# Substitutions in a nanobody against a Knr4/Smi1-like protein

The target is a Knr4/Smi1-like domain-containing protein from Burkholderiaceae.

Target sequence: MRQFLYNGPLLPDGFRLPADYRRLVSENVLPDIEPWFFLSRDMGATLSYYGAMLQKFPASPLVPFAMVNDQTGYYNDGWVVVACFDGNDRSANPRVCIYDYSQPNRSPWERTYANFTAWLATAEKESARYKRARTENE

Starting nanobody, numbered sequentially rather than by an antibody scheme: EVQLVESGGGLVQPGRSLTLSCAASGFISSFYLLGWYRQAPGKQRELVAAIVVTTPVYADSVKGRFTISRDNAKNSIYLQMNSLRPEDTALYYCAAWKADRTDVYWGQGTQVTVSS

Structure prediction before any mutation:
Amino acid sequence: MRQFLYNGPLLPDGFRLPADYRRLVSENVLPDIEPWFFLSRDMGATLSYYGAMLQKFPASPLVPFAMVNDQTGYYNDGWVVVACFDGNDRSANPRVCIYDYSQPNRSPWERTYANFTAWLATAEKESARYKRARTENE
Amino acid sequence: EVQLVESGGGLVQPGRSLTLSCAASGFISSFYLLGWYRQAPGKQRELVAAIVVTTPVYADSVKGRFTISRDNAKNSIYLQMNSLRPEDTALYYCAAWKADRTDVYWGQGTQVTVSS
């Protein structure tokens, strides 16, 4: 399965993807963190959510990299949740902002993680809880 | 409510060029993502080229050979395909997206066949 990685012209000016994310995508070693899915596995989905974030937040671009769409209800009630890098963060280790389609009035900058590593650690814990809940209710 | 109609497909020899057109029934300026997908026999549909707002993006397999463009006045998007190869043989679809997952619009497809 071919992975999609944002290129420089597509990214916000001065923004750089964090190195650990770039490595996971380029080496094709993305972890299974269901119900989170990395968007890099689907160029169309990546670009669709990126276009949406650019339209919604033109002055503060968000760069989406993962999403939730839980059809089981063990994570949420089926709404799309998108994890995005903060495109204004020029540190090359940007904070992660969460856009939740069920809460369109909540600012993504009110639900953040310090960086990709911090978000991933939480996503792995959420995934373990989700998978246990799914199995124990079967 | 929005319809996309592709045209310009056909049978061509390797190394030749084709231009695909996609005419929309609604204003394409209201879409933030416009793209071309293709599906070869026995293969999964793949994104070939897209415009994100104003920035074109290409699949590696077509970069340098294909060019996507839009003309908002004509309510159309185009795919210029140069240096065509047999592996470009596919049914080509136009697609347009709005800001959520329920606003994806597809065309019917136009066949491109590259064969000696």
């Amino acid at each position: 399965m071919r992975q999609f990685l944002y290129n420089g012209p597509l990214l916000p000016d001065g923004f750089r993807l964090p190195a650990d994310y770039r490595r996971l995508v380029s080496e094709n070693v993305l972890p299974d963190i269901e119900p989170w899915f990395f968007l890099s596995r689907d160029m169309g989905a990546t670009l669709s959510y990126y276009g949406a974030m650019l339209q919604k937040f033109p002055a503060s671009p968000l760069v989406p990299f993962a999403m939730v769409n839980d059809q089981t209800g063990y994570y949420n009630d089926g709404w799309v949740v998108v994890a995005c890098f903060d495109g204004n963060d020029r540190s090359a280790n940007p904070r992660v902002c969460i856009y939740d389609y069920s809460q369109p009035n909540r600012s993504p900058w009110e639900r953040t993680y310090a960086n990709f590593t911090a978000w991933l650690a939480t996503a792995e814990k959420e995934s373990a809880r989700y998978k246990r809940a799914r199995t124990e209710n079967e | 409510e929005v319809q996309l109609v592709e045209s310009g497909g056909g049978l061509v020899q390797p190394g030749r060029s084709l231009t695909l057109s996609c005419a929309a029934s609604g204003f394409i300026s209201s879409f933030y993502l416009l793209g071309w997908y293709r599906q070869a026999p026995g293969k999964q549909r793949e994104l070939v080229a897209a415009i994100v707002v104003t920035t074109p993006v290409y699949a590696d397999s077509v970069k340098g050979r294909f060019t996507i463009s839009r003309d908002n006045a004509k309510n159309s998007i185009y795919l210029q395909m140069n240096s065509l190869r047999p592996e470009d043989t596919a049914l080509y679809y136009c697609a347009a997206w709005k800001a959520d997952r329920t606003d994806v619009y597809w065309g019917q497809g136009t066949q491109v066949t590259v064969s000696s």

Every structure and binding effect described here is computed rather than measured.

## V52T

How would you classify the effect of V52T on affinity: enhancing, neutral or detrimental? Strongly detrimental, by prediction. The binder's Val52, in CDR2, rests against target Leu10 and Leu47, and with threonine no reliable bound arrangement emerges. The two side chains are similar in size, so the likely cost is placing a hydroxyl against hydrophobic leucines. The starting design remains the running best.

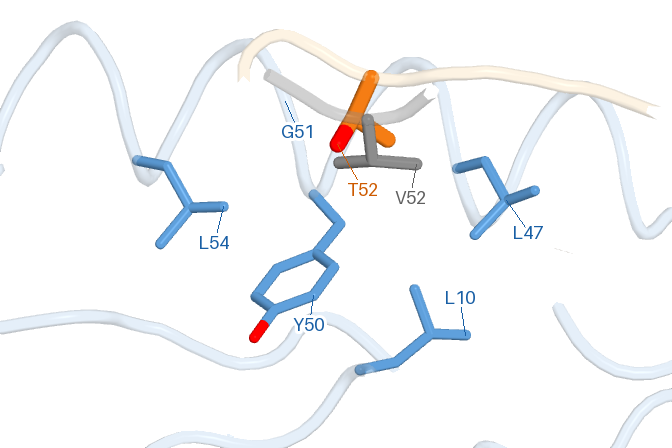
V52T near target Leu10, Leu47 and Leu54, with the old side chain gray, the new one orange and target residues blue. Each close-up shows one of several predicted models, with close polar atoms joined by dashes; the description keeps to bonds found in a majority of the models.

## L33M/W97H

Verdict on L33M/W97H? Highly beneficial to predicted binding. In the binder's CDR1, Met33 lies against target Leu47 and Ser48, as leucine does. In CDR3, His97 forms a hydrogen bond with target Ser48 where tryptophan only packs. Either methionine's flexibility or the new polar contact could help, but this trial cannot separate them. Both substitutions carry forward.

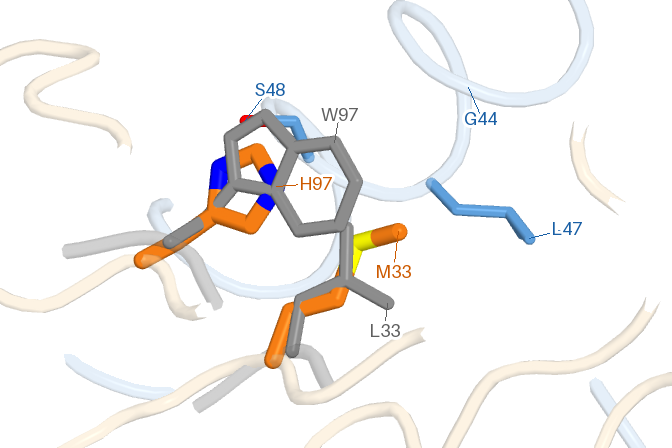
L33M/W97H beside target Gly44, Leu47 and Ser48.

## D100K

Does D100K affect how the binder binds the target? It seems to: predicted binding weakens. The binder's Asp100, in CDR3, makes a salt bridge with target Lys56 and a backbone hydrogen bond to target Tyr101. Lysine holds no lasting contact, perhaps because its positive charge is unwelcome near another lysine. Aspartate stays.

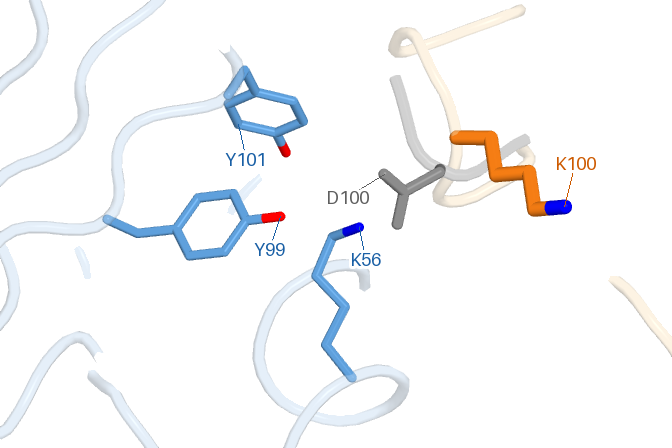
D100K with target Lys56, Tyr99 and Tyr101.

## T102L

In terms of binding, is T102L an improvement or a regression over the running best? Neither; it is predicted to perform on par. The binder's Thr102, in CDR3, has no consistent partner, whereas leucine reaches target Tyr49, Val80 and Tyr101. The added hydrophobic contact brings no evident gain, for reasons the contacts do not reveal, and the substitution is not kept.

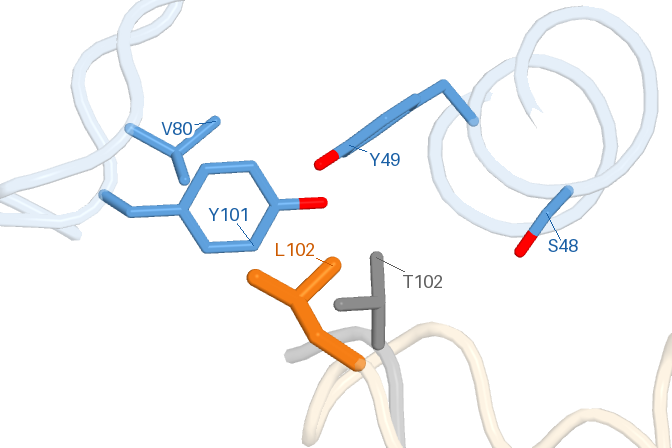
T102L among target Ser48, Tyr49, Val80 and Tyr101.

## H97L

Is H97L a neutral change as far as binding goes? No, it is predicted to be severely detrimental. The binder's His97 hydrogen-bonds to target Ser48, while leucine cannot and hardly reaches that residue. Binder Val53 also loses its contact with target Leu54. A poor hold on the serine may therefore loosen other parts of the interface. The running best is unchanged.

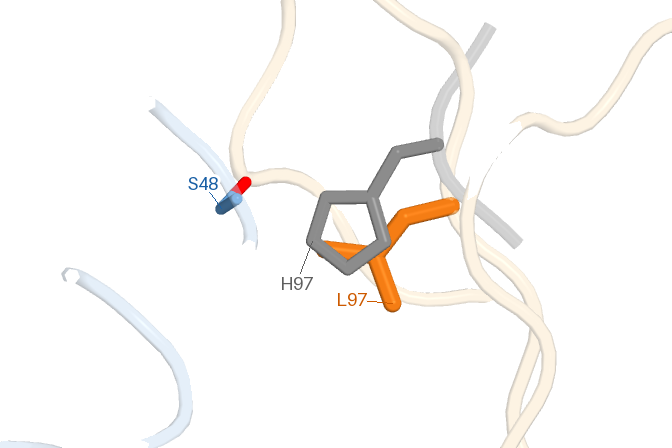
H97L next to target Ser48.

## M33H

Would you call M33H enhancing, neutral or detrimental for affinity? Neutral, as computed. Histidine gives up the packing of binder Met33 against target Leu47 and Ser48, and only grazes the serine. Elsewhere, binder Tyr37, Ala99 and Thr102 gain contacts with target Gly44, Ala52 and Val80, respectively. Meanwhile, binder Thr55 leaves target Leu10, and binder Asp60 loses its salt bridge to target Arg2. The gains and losses plausibly cancel, and methionine stays.

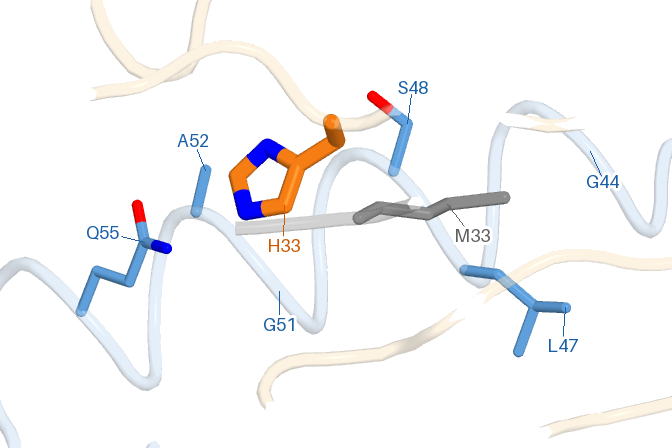
M33H with target Gly44, Leu47, Ser48 and Ala52.

## T55S/V57P

What is the verdict on T55S/V57P? Very detrimental to modelled binding. In the binder's CDR2, Thr55 touches target Leu10, and Val57 sits against target Leu10, Met43 and Leu47. The variant cannot be placed on the target with confidence. Serine removes a methyl group, and proline restricts the backbone and removes its amide hydrogen, so either could disturb this hydrophobic contact. Neither is kept.

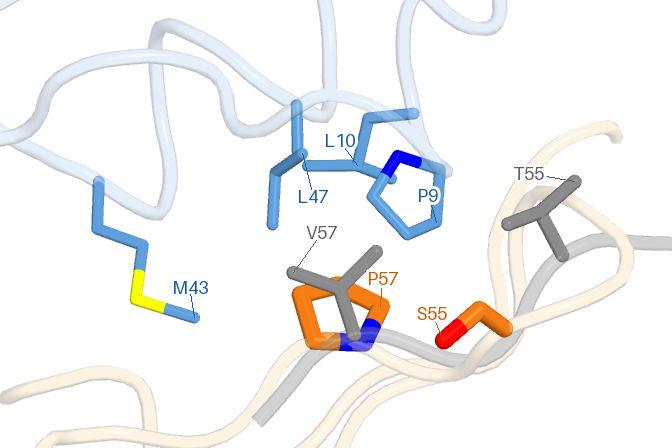
T55S/V57P near target Pro9, Leu10, Met43 and Leu47.

## V57L/D100E

Can you tell whether V57L/D100E affects binding? It appears to: computed binding weakens sharply. No dependable complex emerges to replace the packing of binder Val57 on target Leu10, Met43 and Leu47, or the bonds from binder Asp100 to target Lys56 and Tyr101. Each substitution preserves chemical character but adds a carbon, which suggests a problem of fit at one or both sites. The pair is dropped.

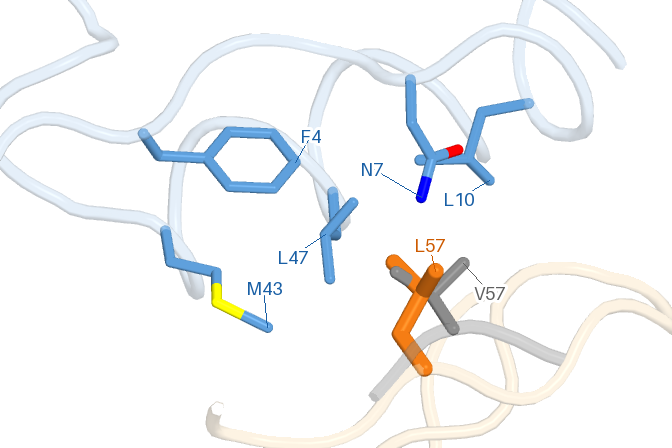
V57L among target Phe4, Leu10, Met43 and Leu47.

## D100Y

Is the D100Y variant an improvement or a regression in binding? A predicted regression. Tyrosine at binder position 100 leans on target Tyr101, but loses aspartate's backbone hydrogen bond to that residue and its salt bridge to target Lys56. The bulky ring apparently suits this loop less well, despite finding a partner. Aspartate remains.

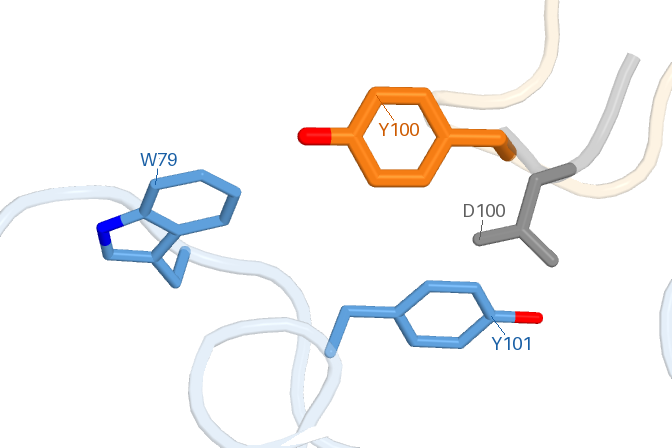
D100Y near target Trp79 and Tyr101, with the old binder laid onto the new pose.

## D100G

As far as binding goes, is D100G neutral? No, it is expected to be detrimental. Glycine keeps neither of the links from binder Asp100 to target Lys56 and Tyr101, and makes no stable replacement. It also allows more backbone motion, which may make CDR3 costlier to hold in its bound shape. The running best stands.

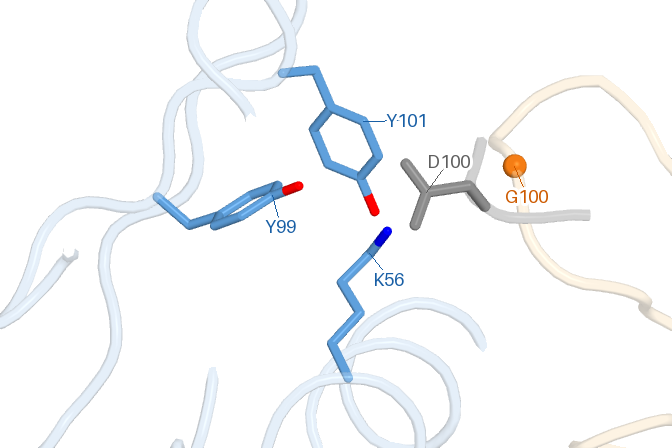
D100G beside target Lys56, Tyr99 and Tyr101.

## V53M/H97S

Which describes the effect of V53M/H97S on affinity: enhancing, neutral or detrimental? Detrimental, in the prediction. The binder's Met53, in CDR2, meets target Leu54 as valine does, and its Ser97 retains a hydrogen bond to target Ser48. With the partners unchanged, the contacts do not explain the loss, although both side chains change in size. Neither substitution carries forward.

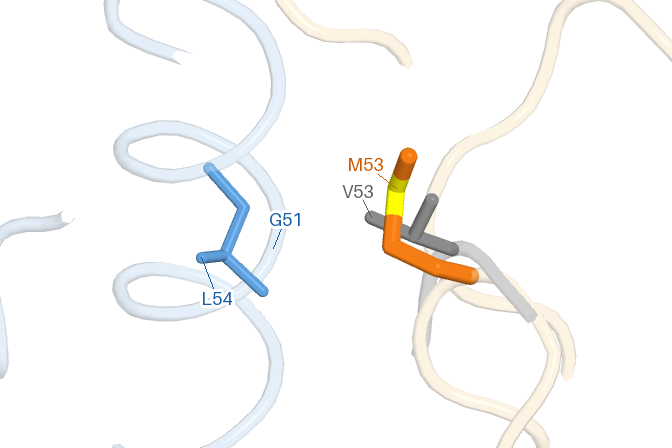
V53M next to target Gly51 and Leu54.

## D100S

Your verdict on D100S? Neutral for predicted binding. Serine at binder position 100 loses aspartate's bonds to target Lys56 and Tyr101 and has no persistent contact of its own. The salt bridge thus looks dispensable, and the losses with lysine, tyrosine and glycine may instead reflect positive charge, bulk and flexibility. With no gain from serine, aspartate stays.

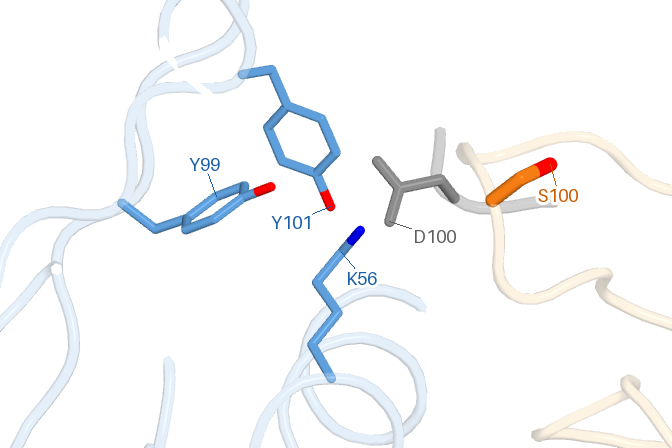
D100S with target Lys56, Tyr99 and Tyr101.

## V57T

Does V57T alter how well the binder holds the target? It doesn't appear to, by computation. Threonine at binder position 57 keeps valine's contacts with target Leu10 and Leu47, though not with Met43. Its similar branched shape probably preserves enough of the fit. The same exchange is costly at binder position 52, so tolerance of a hydroxyl depends on the site. Valine is retained.

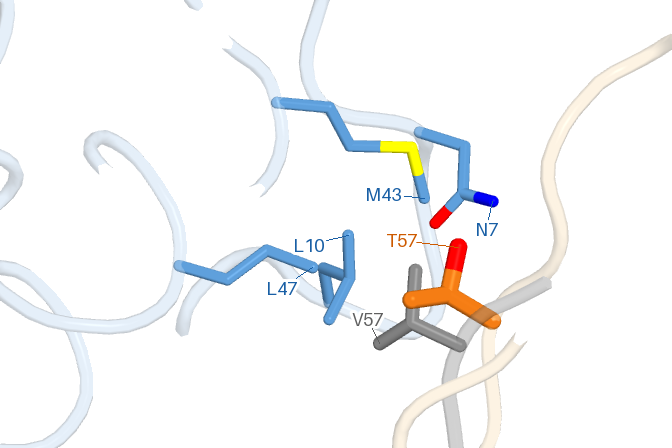
V57T near target Asn7, Leu10, Met43 and Leu47.

## Y32H

Compared with the running best, is Y32H an improvement or a regression? An improvement in predicted binding. The binder's Tyr32, in CDR1, lies along target Ser48, Gly51, Ala52 and Gln55. Histidine covers the same stretch of helix and adds hydrogen bonds to the backbone and side chain of Ser48. Gaining polar contacts while keeping the packing probably accounts for the benefit. Y32H joins the running best, although binder Thr55 loses touch with target Leu10.

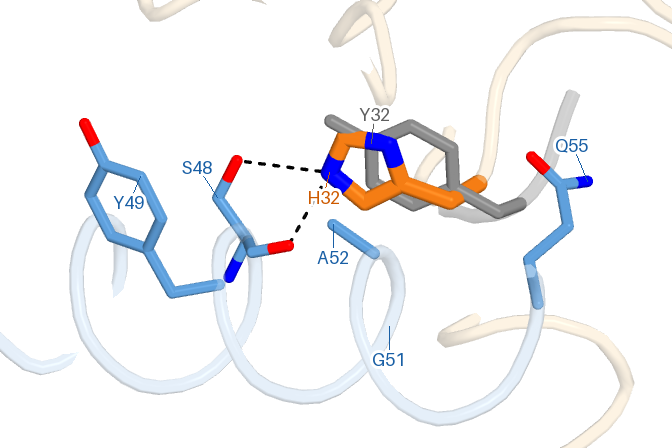
Y32H with target Ser48, Gly51, Ala52 and Gln55.

## A59V/D100Y

Is A59V/D100Y a neutral change for binding? Yes, neutral as modelled. In the binder's CDR2, Val59 settles against target Met43, which alanine only brushes. Binder Asp100 now has just faint contact with target Lys56 and Tyr101, and tyrosine likewise skims target Trp79 and Tyr101. Replacing aspartate may cost less in this setting, or valine may offset the cost. The pair is not kept.

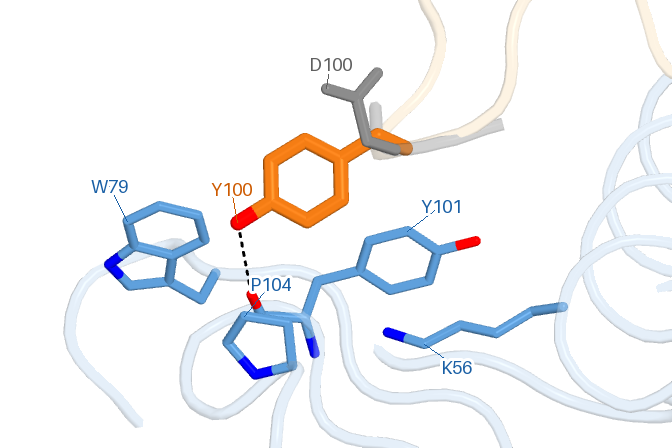
D100Y among target Lys56, Trp79, Tyr101 and Pro104.

## M33L/Y58I

How does M33L/Y58I rate for affinity: enhancing, neutral or detrimental? Detrimental, as computed. Binder position 33 contacts target Leu47 and Ser48 with either side chain, and position 58, in CDR2, stays at the fringe of target Met43. These contacts offer no explanation. The result fits a preference for methionine over leucine, but Y58I could also be responsible. Both substitutions are dropped.

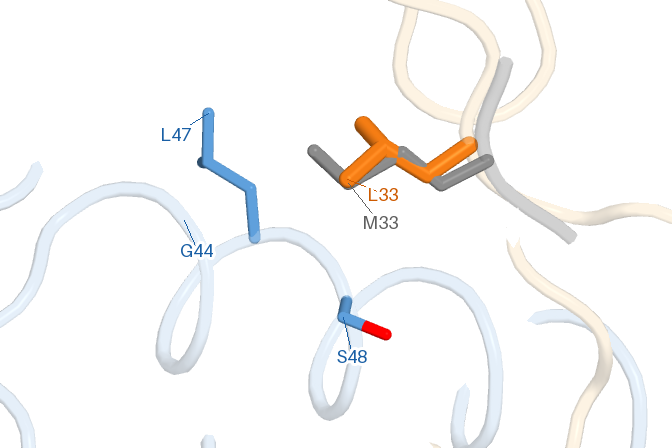
M33L beside target Gly44, Leu47 and Ser48.

## R101P

Verdict on R101P? Beneficial to predicted binding. The binder's Arg101, in CDR3, scarcely meets target Trp79, whereas proline rests against target Tyr101. Binder Thr55 also regains its contact with target Leu10. Proline often packs well against aromatic rings, and its rigidity may steady the loop in a suitable shape. R101P carries forward.

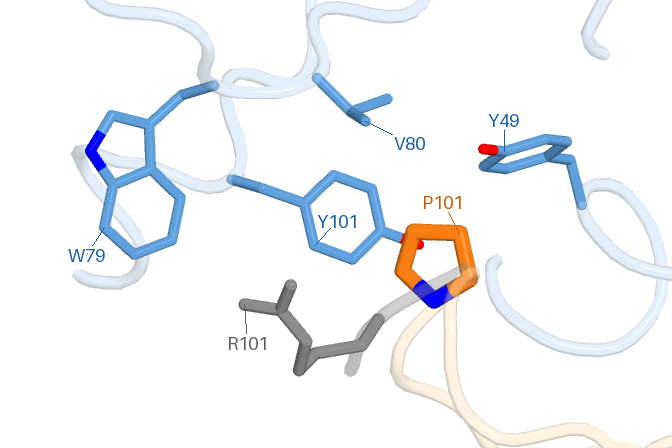
R101P near target Tyr49, Trp79, Val80 and Tyr101.

## H32Y/H97W

Does H32Y/H97W affect how the binder binds the target? It seems to: predicted binding improves. Binder Tyr32 keeps histidine's packing on target Ser48, Gly51, Ala52 and Gln55, along with the hydrogen bond to the Ser48 backbone. Binder Trp97 still packs against that serine, but both positions lose their hydrogen bonds to its side chain.

Elsewhere, binder Val52, Val57 and Pro101 gain contacts with target Leu10, Phe4 and Ser48, respectively. Broader packing may outweigh the lost bonds, though neither substitution can be credited alone. Both are kept. They restore starting residues whose earlier replacement came with gains, which suggests that their value depends on their neighbours.

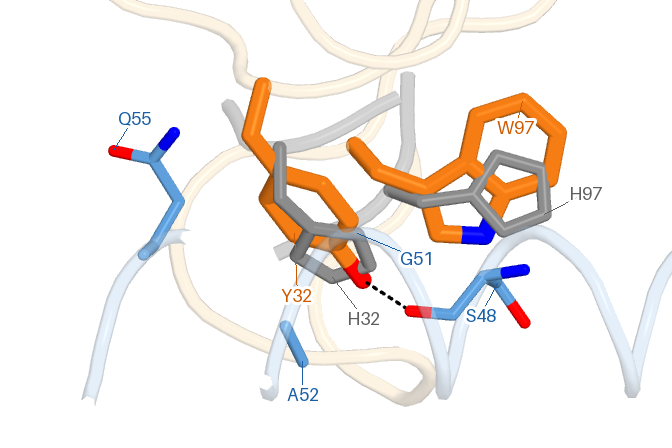
H32Y/H97W with target Ser48, Gly51, Ala52 and Gln55.

## The resulting design and what the target wants

The overall best differs from the start by L33M/R101P. It is predicted to bind far better, and its interface is modelled with confidence.

Final sequence: EVQLVESGGGLVQPGRSLTLSCAASGFISSFYMLGWYRQAPGKQRELVAAIVVTTPVYADSVKGRFTISRDNAKNSIYLQMNSLRPEDTALYYCAAWKADPTDVYWGQGTQVTVSS

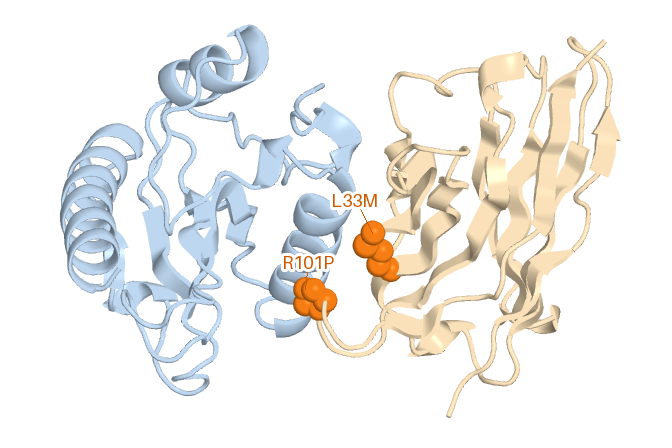
The whole final complex, with the target pale blue, the binder pale orange and the side chains changed by L33M/R101P as orange spheres.

The predictions favor a binder that closely surrounds the target helix at Ser48. Binder Tyr32, Met33, Trp97 and Pro101 all meet this serine, with Met33 also reaching target Leu47 and Pro101 reaching target Tyr49. Aromatic rings suit binder positions 32 and 97, where tyrosine and tryptophan together outperform two histidines once proline occupies 101. Methionine suits position 33, with histidine on par where tried.

They also favor compact CDR2 side chains against the target's hydrophobic surface. Binder Val52, Thr55 and Val57 gather around target Leu10, both valines touch target Leu47, and Val57 extends to target Phe4 and Met43. Binder Val53 covers target Leu54, while the binder's own framework Leu47 meets target Met43 and Gly44.

On the binder, the predictions argue against threonine at 52, leucine at 97, and lysine, glycine or tyrosine as lone substitutions at 100, where aspartate or serine serves. Position 57 accepts threonine, while proline and leucine there are suspect, though each is tried only in a pair. An extra contact does not by itself promise stronger predicted binding, so judge each side chain together with the rest of the interface.